Interviewer: The target is the methylated-DNA-[protein]-cysteine S-methyltransferase DNA binding domain-containing protein from Bacillales: MTPFTERVIQLIQNIPEGKVATYGQIASLAGSPRAARQVVRILHSMSKKYQLPWHRVINAQGKIGLKDEQSYYEQLMRLEAEGIAFGQHDWIDLEIFQWKTDKDRC

The starting nanobody, numbered sequentially along its chain, is: QWQLVESGGGLVQAGGSLRLSCTASGFIFSKGSFGWYRQTAGNEREWVAFILTNGKTHYADSVKGRFTISRDNAKNTVYLQMNSLKPEDTAVYYCATANDENNFDLSWGQGTPVTVSS

This is the structural model for those sequences.
Amino acid sequence: MTPFTERVIQLIQNIPEGKVATYGQIASLAGSPRAARQVVRILHSMSKKYQLPWHRVINAQGKIGLKDEQSYYEQLMRLEAEGIAFGQHDWIDLEIFQWKTDKDRC
Amino acid sequence: QWQLVESGGGLVQAGGSLRLSCTASGFIFSKGSFGWYRQTAGNEREWVAFILTNGKTHYADSVKGRFTISRDNAKNTVYLQMNSLKPEDTAVYYCATANDENNFDLSWGQGTPVTVSS
Repeated sequence: MTPFTERVIQLIQNIPEGKVATYGQIASLAGSPRAARQVVRILHSMSKKYQLPWHRVINAQGKIGLKDEQSYYEQLMRLEAEGIAFGQHDWIDLEIFQWKTDKDRC
Repeated sequence: QWQLVESGGGLVQAGGSLRLSCTASGFIFSKGSFGWYRQTAGNEREWVAFILTNGKTHYADSVKGRFTISRDNAKNTVYLQMNSLKPEDTAVYYCATANDENNFDLSWGQGTPVTVSS
């Protein structure tokens, strides 16, 4: 396992309940800001093995990015159970719900 | 703690109807979304239906028009009304929900078996 992959796994494991992170945010915090697609690949391949809270990772538009109906609504159900509020068209307000890490605080 | 209890399964002839119930305890029912799944021997669980906290419903293509999911918040119960049953609907039916303590998997009931005879 690469050091980048290890950092991504640990970052995702640390997203607080009731908060979300974007794919690009995780990539940046893990040291490779342009590697958002690699974060997606890690989530697909490693979530079951490491019991990752994959549902807490969404796209930069504040939307669930999954296309199939079952996976889409499973993610929505998990976020709803954690207190995420959804606006029109299942939009999540990142100003309210995005994880603010120590590196993001000024 | 969470607990989900399914009931209402049994043997029914093709073309018949059954109503499954799933009673939830140990959490605030009105804040939960619920799903029904089914499983045949040797296969992965198949999604059947979801009901969201806002009351919206979603169905797998194989059951649309025949099955109806509903909820009664006063009774902490989710229902699955199954009409026009076919032998291929034979399975163990599970109720499921997400909770904030299980990041890996949904919380499941023990299942209620349904057999549809030809």

Designer: All the structures and outcomes here are computed predictions, with no experimental measurement behind them.

Interviewer: How is Ser33Ala, in the binder's CDR1, expected to affect binding?

Designer: It is likely impaired relative to the start. Ser33 rests against target Met77 and hydrogen-bonds to target Glu80. Alanine keeps the methionine contact but has no hydroxyl for the bond, which probably explains the loss, despite a new salt bridge from binder Lys56 to target Asp90. The starting sequence remains the working design.

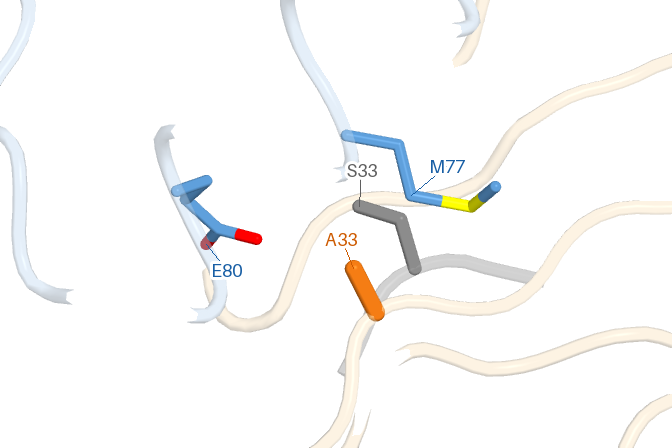
Ser33Ala beside target Met77 and Glu80, with the old side chain gray, the new one orange and target residues blue. Only one of the repeated predictions is pictured each time, with dashes for its possible hydrogen bonds; only those that persist from model to model count as bonds in the text.

Interviewer: Is Asp105Tyr, in CDR3, better, worse or a tie?

Designer: Far worse, by prediction. Asp105 only grazes target Arg78, yet with tyrosine the binder has no reliably modelled position on the target. Added bulk or lost charge could matter, but so light a contact cannot settle it. Asp105 stays.

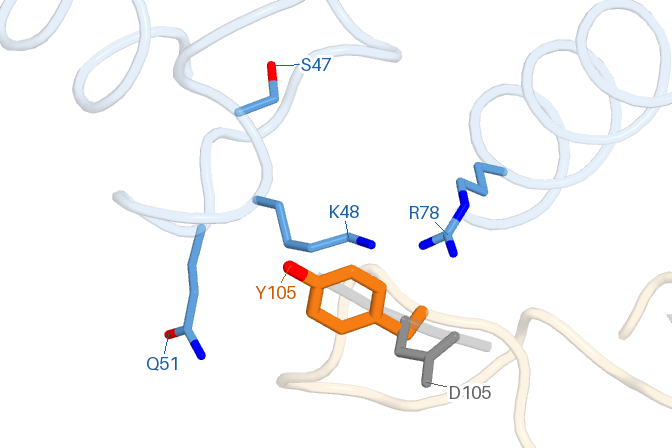
Asp105Tyr with target Ser47, Lys48, Gln51 and Arg78.

Interviewer: How does Phe50Tyr, in CDR2, affect the favourability of binding?

Designer: It is predicted to go down. Phe50 lies against Tyr73, Glu74 and Met77 on a target helix. The variant's placement is uncertain, so I can only infer that an added hydroxyl suits this packed site poorly. Phenylalanine is kept.

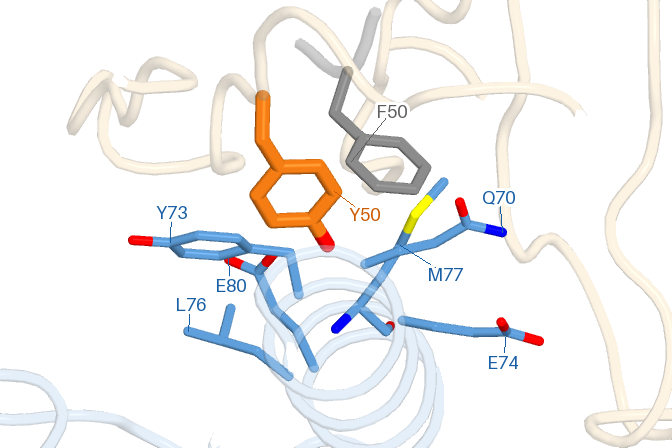
Phe50Tyr among target residues including Tyr73, Glu74 and Met77.

Interviewer: Is Ala98Pro, in CDR3, likely to make the binder stickier?

Designer: No, it is expected to be less sticky. Ala98 tucks against target Met77 and Arg78, while the proline variant gives no dependable arrangement. Proline restricts the backbone and removes an amide hydrogen, which may distort the base of the loop. The edit is dropped.

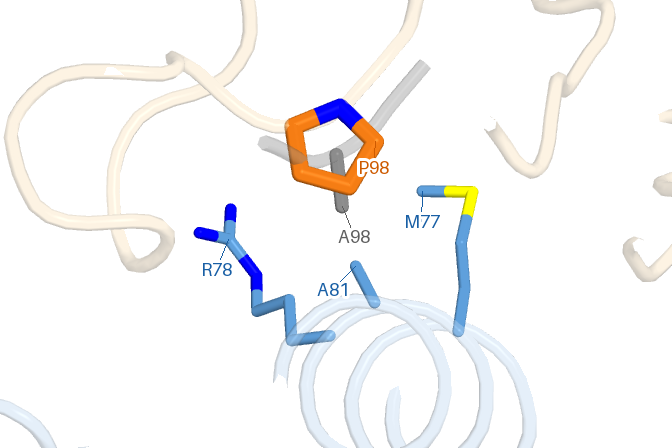
Ala98Pro near target Met77, Arg78 and Ala81.

Interviewer: What is the expected outcome of Gly32His, in CDR1?

Designer: Predicted binding improves, and this becomes the working design. Gly32 has no consistent target contact, whereas histidine brushes target Glu80 and Ala81. Those touches hardly explain the gain, though replacing a flexible glycine might also steady the loop.

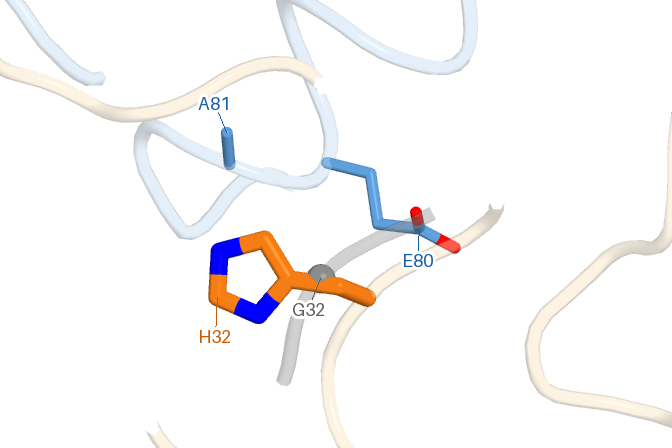
Gly32His beside target Glu80 and Ala81.

Interviewer: How would you tag Thr53Ile, in CDR2?

Designer: A predicted tie. Thr53 both leans on target Glu80 and hydrogen-bonds to it. Isoleucine, similarly branched, keeps the packing without the bond, suggesting that this hydroxyl is dispensable or that extra nonpolar surface compensates. The working design keeps threonine.

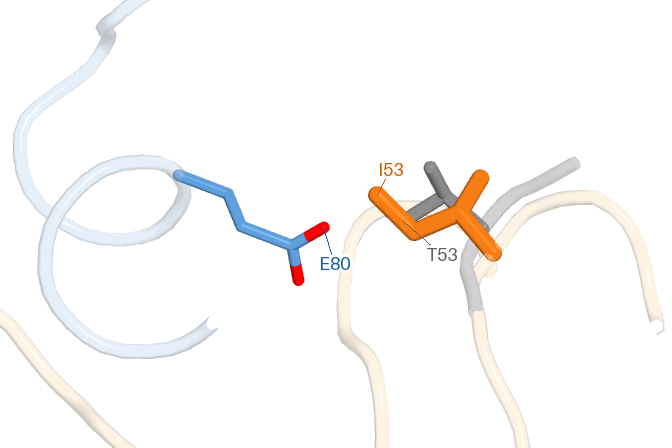
Thr53Ile next to target Glu80.

Interviewer: What happens to binding favourability with Ser33Ala and the CDR3 edit Phe104Tyr together?

Designer: It falls in the prediction, so neither is adopted. Ala33 loses both side-chain and backbone hydrogen bonds to target Glu80. Phe104 contacts target Gln51 and Leu52; tyrosine spreads across target Ser47, Lys48, Gln51 and Trp54, retaining the backbone bond to target Arg78. Ser33Ala is unfavourable alone and may account for the decline, leaving the tyrosine's own effect unclear.

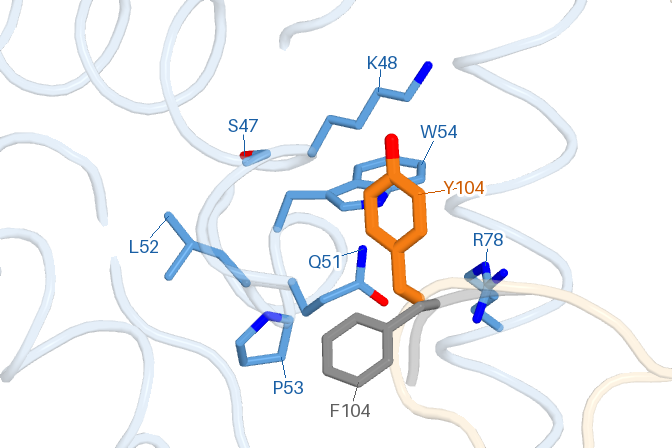
Phe104Tyr with target residues including Ser47, Lys48, Gln51, Leu52 and Trp54.

Interviewer: Are His32Tyr and Phe50Tyr together likely to make it stickier?

Designer: No, the pair is modelled as less sticky. Tyr32 settles against target Ala81, which histidine only skims. Tyr50 keeps target Tyr73 and Met77 but loses phenylalanine's contacts with target Gln70 and Glu74, and binder Tyr37 loses its hydrogen bond to that glutamate. This fits the earlier Phe50Tyr result, although His32Tyr cannot be judged separately. Both are left behind.

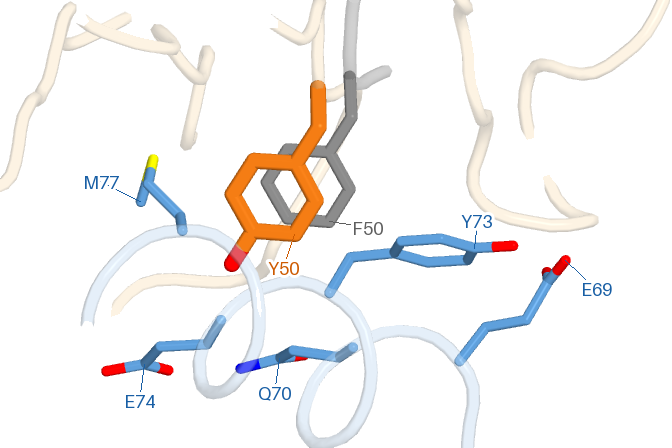
Phe50Tyr with target Glu69, Gln70, Tyr73, Glu74 and Met77.

Interviewer: What do you expect from Asn103Pro with Phe104Tyr, both in CDR3?

Designer: Binding is predicted to improve, and both join the working design. Asn103 contacts target Pro53 and His55 and hydrogen-bonds to target Arg56; proline instead rests against that arginine. Tyr104 again trades target Leu52 for Ser47, Lys48 and Trp54 while keeping Gln51. Both positions retain backbone bonds to target Arg78, which binder Leu106 now also contacts, though binder Ala98 no longer does. Proline may stiffen the loop while tyrosine covers more surface, but neither can take the credit alone.

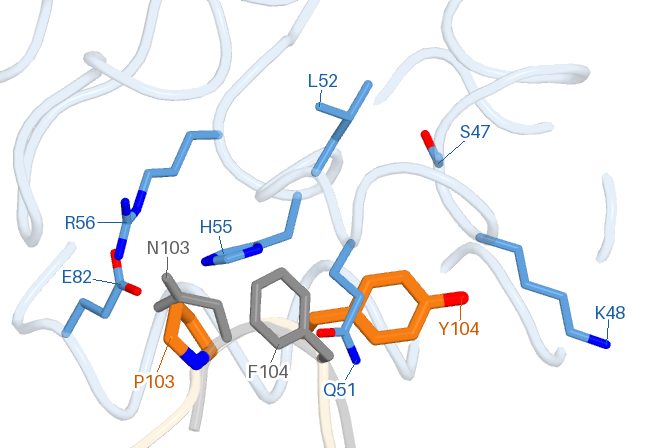
Asn103Pro and Phe104Tyr with target residues including Ser47, Lys48, Gln51, His55 and Arg56.

Interviewer: Better, worse or a tie for Ser33Asp?

Designer: Far worse, as computed. The contact with target Met77 survives, but serine's hydrogen bond to target Glu80 gives way to two negative charges close together, and binder Thr53 stops packing against that glutamate. Repulsion plausibly adds to the cost of the missing donor seen with alanine. Serine stays.

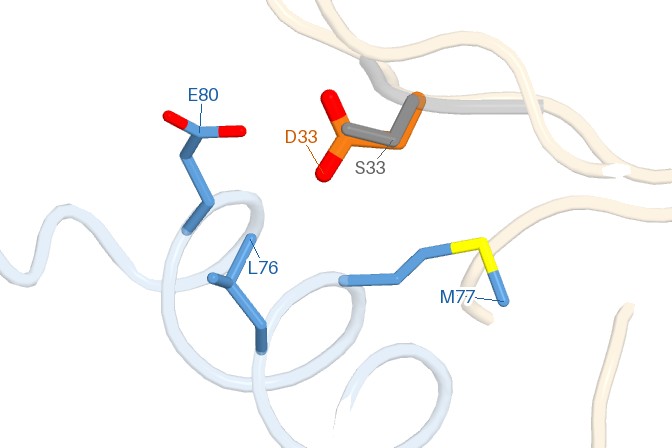
Ser33Asp beside target Leu76, Met77 and Glu80.

Interviewer: How does Thr53Tyr affect the thermodynamics of binding?

Designer: Predicted favourability drops sharply. Threonine's packing and hydrogen bond with target Glu80 give way to a complex too uncertain to interpret. Since isoleucine is tolerated without that bond, the ring's size or shape is the likelier problem. Threonine remains.

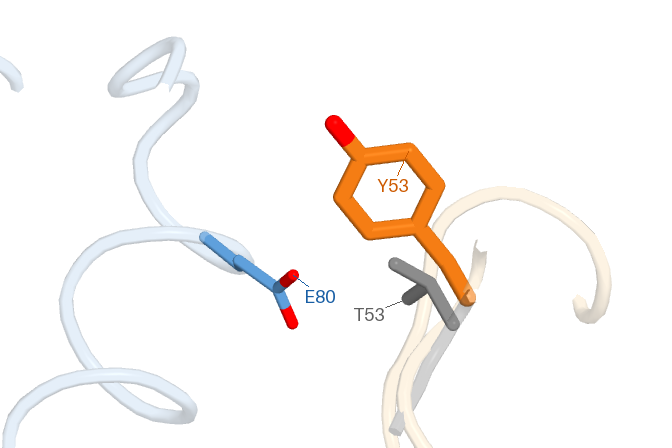
Thr53Tyr next to target Glu80.

Interviewer: Would His58Tyr, in CDR2, make the binder stickier?

Designer: No, it is expected to be far less sticky. His58 hydrogen-bonds to target Glu69 and Tyr73 and lies against the latter's ring. The variant has no trustworthy placement. Histidine's compact ring with two nitrogens may offer a bonding geometry that tyrosine cannot copy, and it is retained.

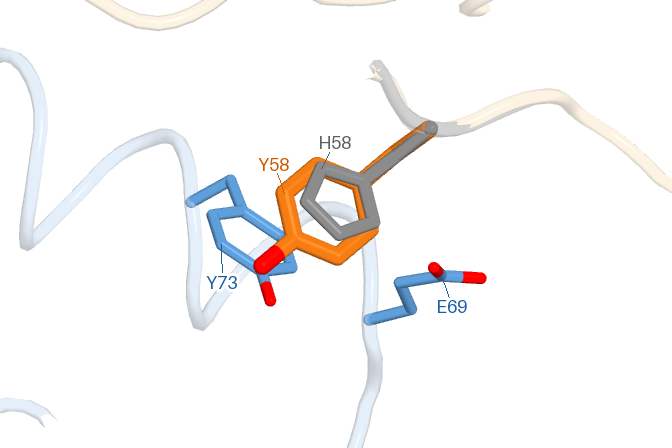
His58Tyr laid onto the earlier design's pose, with target Glu69 and Tyr73.

Interviewer: How should Asp100Leu, in CDR3, compare with the working design?

Designer: Modelled binding improves, so leucine is carried forward. Either residue only grazes target Ala81, while binder Ser33 gains a backbone hydrogen bond to target Glu80. Removing a negative charge might help, since Asp100 sits near target Glu17 in the starting design. However, that close approach is already gone before this edit, so the contacts leave the gain largely unexplained.

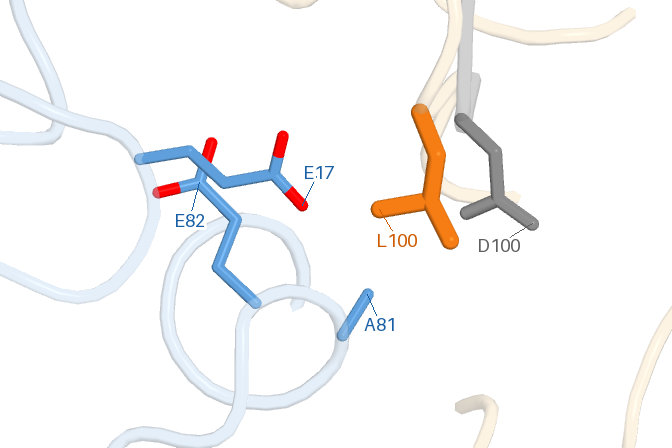
Asp100Leu with target Glu17, Ala81 and Glu82.

Interviewer: Which tag goes to Tyr104Ser combined with Asp105Ser?

Designer: Far worse in the prediction, and neither is kept. Of tyrosine's packing partners on the target, Ser104 holds only Gln51, losing Ser47, Lys48 and Trp54, along with the backbone bond to Arg78. Binder position 105 stays peripheral, still brushing target Arg78 but no longer Gln51. Losing the aromatic ring is a plausible cause, but the aspartate may matter too, given the Asp105Tyr result.

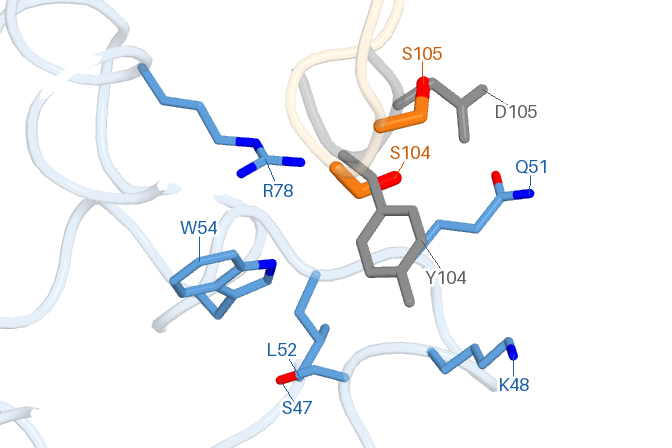
Tyr104Ser and Asp105Ser with target residues including Lys48, Gln51, Trp54 and Arg78.

Interviewer: Does Leu100Lys shift the favourability of binding?

Designer: It is predicted to be essentially unaffected. Leucine's faint touch on target Ala81 is replaced by a salt bridge to target Glu17. Such a pairing may barely repay the cost of displacing water and restraining a flexible side chain. With leucine and lysine comparable, removing aspartate may matter more than what replaces it. Leucine stays.

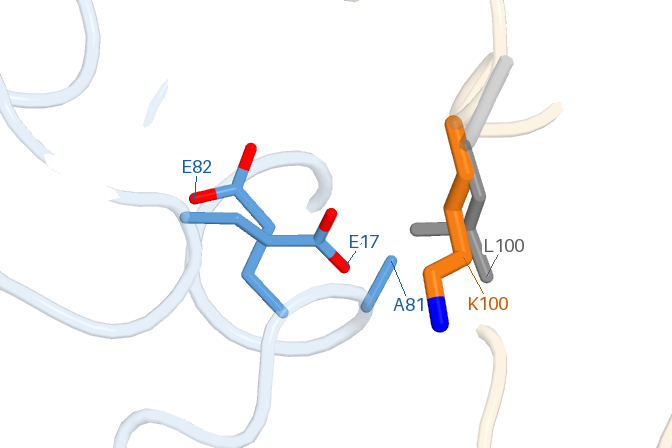
Leu100Lys with target Glu17, Ala81 and Glu82.

Interviewer: Is Phe50Ala likely to give a stickier binder?

Designer: No, a much less sticky one is predicted. Phenylalanine spans target Gln70, Tyr73, Glu74 and Met77, whereas alanine reaches only Tyr73. Binder His58 also loses its bond to target Glu69. Binder Trp47 and Leu52 pick up contacts along the helix, but apparently cannot replace the ring. Phe50 is retained.

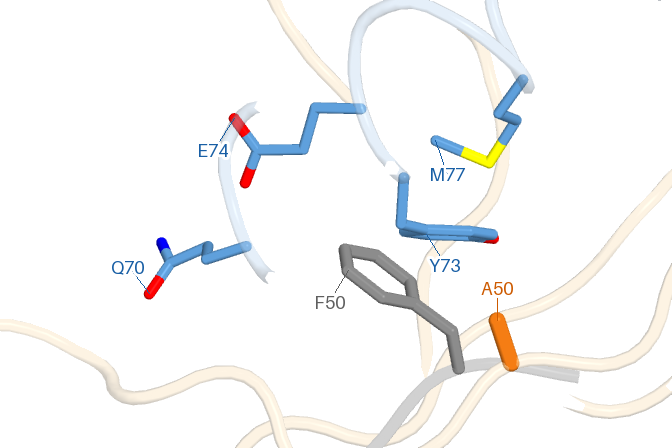
Phe50Ala with target Gln70, Tyr73, Glu74 and Met77.

Interviewer: Which design comes out best overall?

Designer: The one carrying Gly32His, Asp100Leu, Asn103Pro and Phe104Tyr. It has a confidently modelled interface and is predicted to bind far better than the start: QWQLVESGGGLVQAGGSLRLSCTASGFIFSKHSFGWYRQTAGNEREWVAFILTNGKTHYADSVKGRFTISRDNAKNTVYLQMNSLKPEDTAVYYCATANLENPYDLSWGQGTPVTVSS

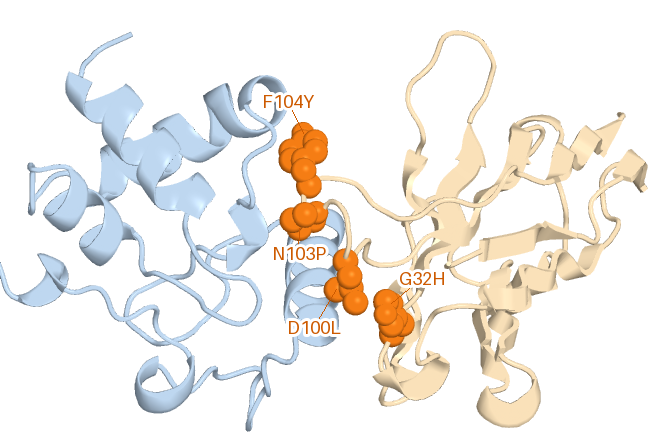
The final complex, with the target pale blue, the binder pale orange and side chains that differ from the start as orange spheres.

Interviewer: What does this target want from a binder?

Designer: The predictions favour a close fit along the target's helical stretch from Glu69 to Ala81. On the binder, that means phenylalanine at 50 for packing, histidine at 58 for hydrogen bonds, a small donor such as serine at 33, and a compact branched residue at 53. Framework Tyr37 and Trp47 add contacts along the same helix.

In CDR3, they favour Pro103 together with Tyr104, whose backbones bond to target Arg78 while the aromatic ring covers target Ser47, Lys48, Gln51 and Trp54. At the binder's margins, histidine is preferred to glycine at 32, and leucine or lysine to aspartate at 100.

They argue against alanine or, especially, a negative charge at binder position 33, facing target Glu80. They also disfavour tyrosine at binder positions 50, 53, 58 or 105, proline at 98, removing the ring at 50, and trimming 104 and 105 together to serine.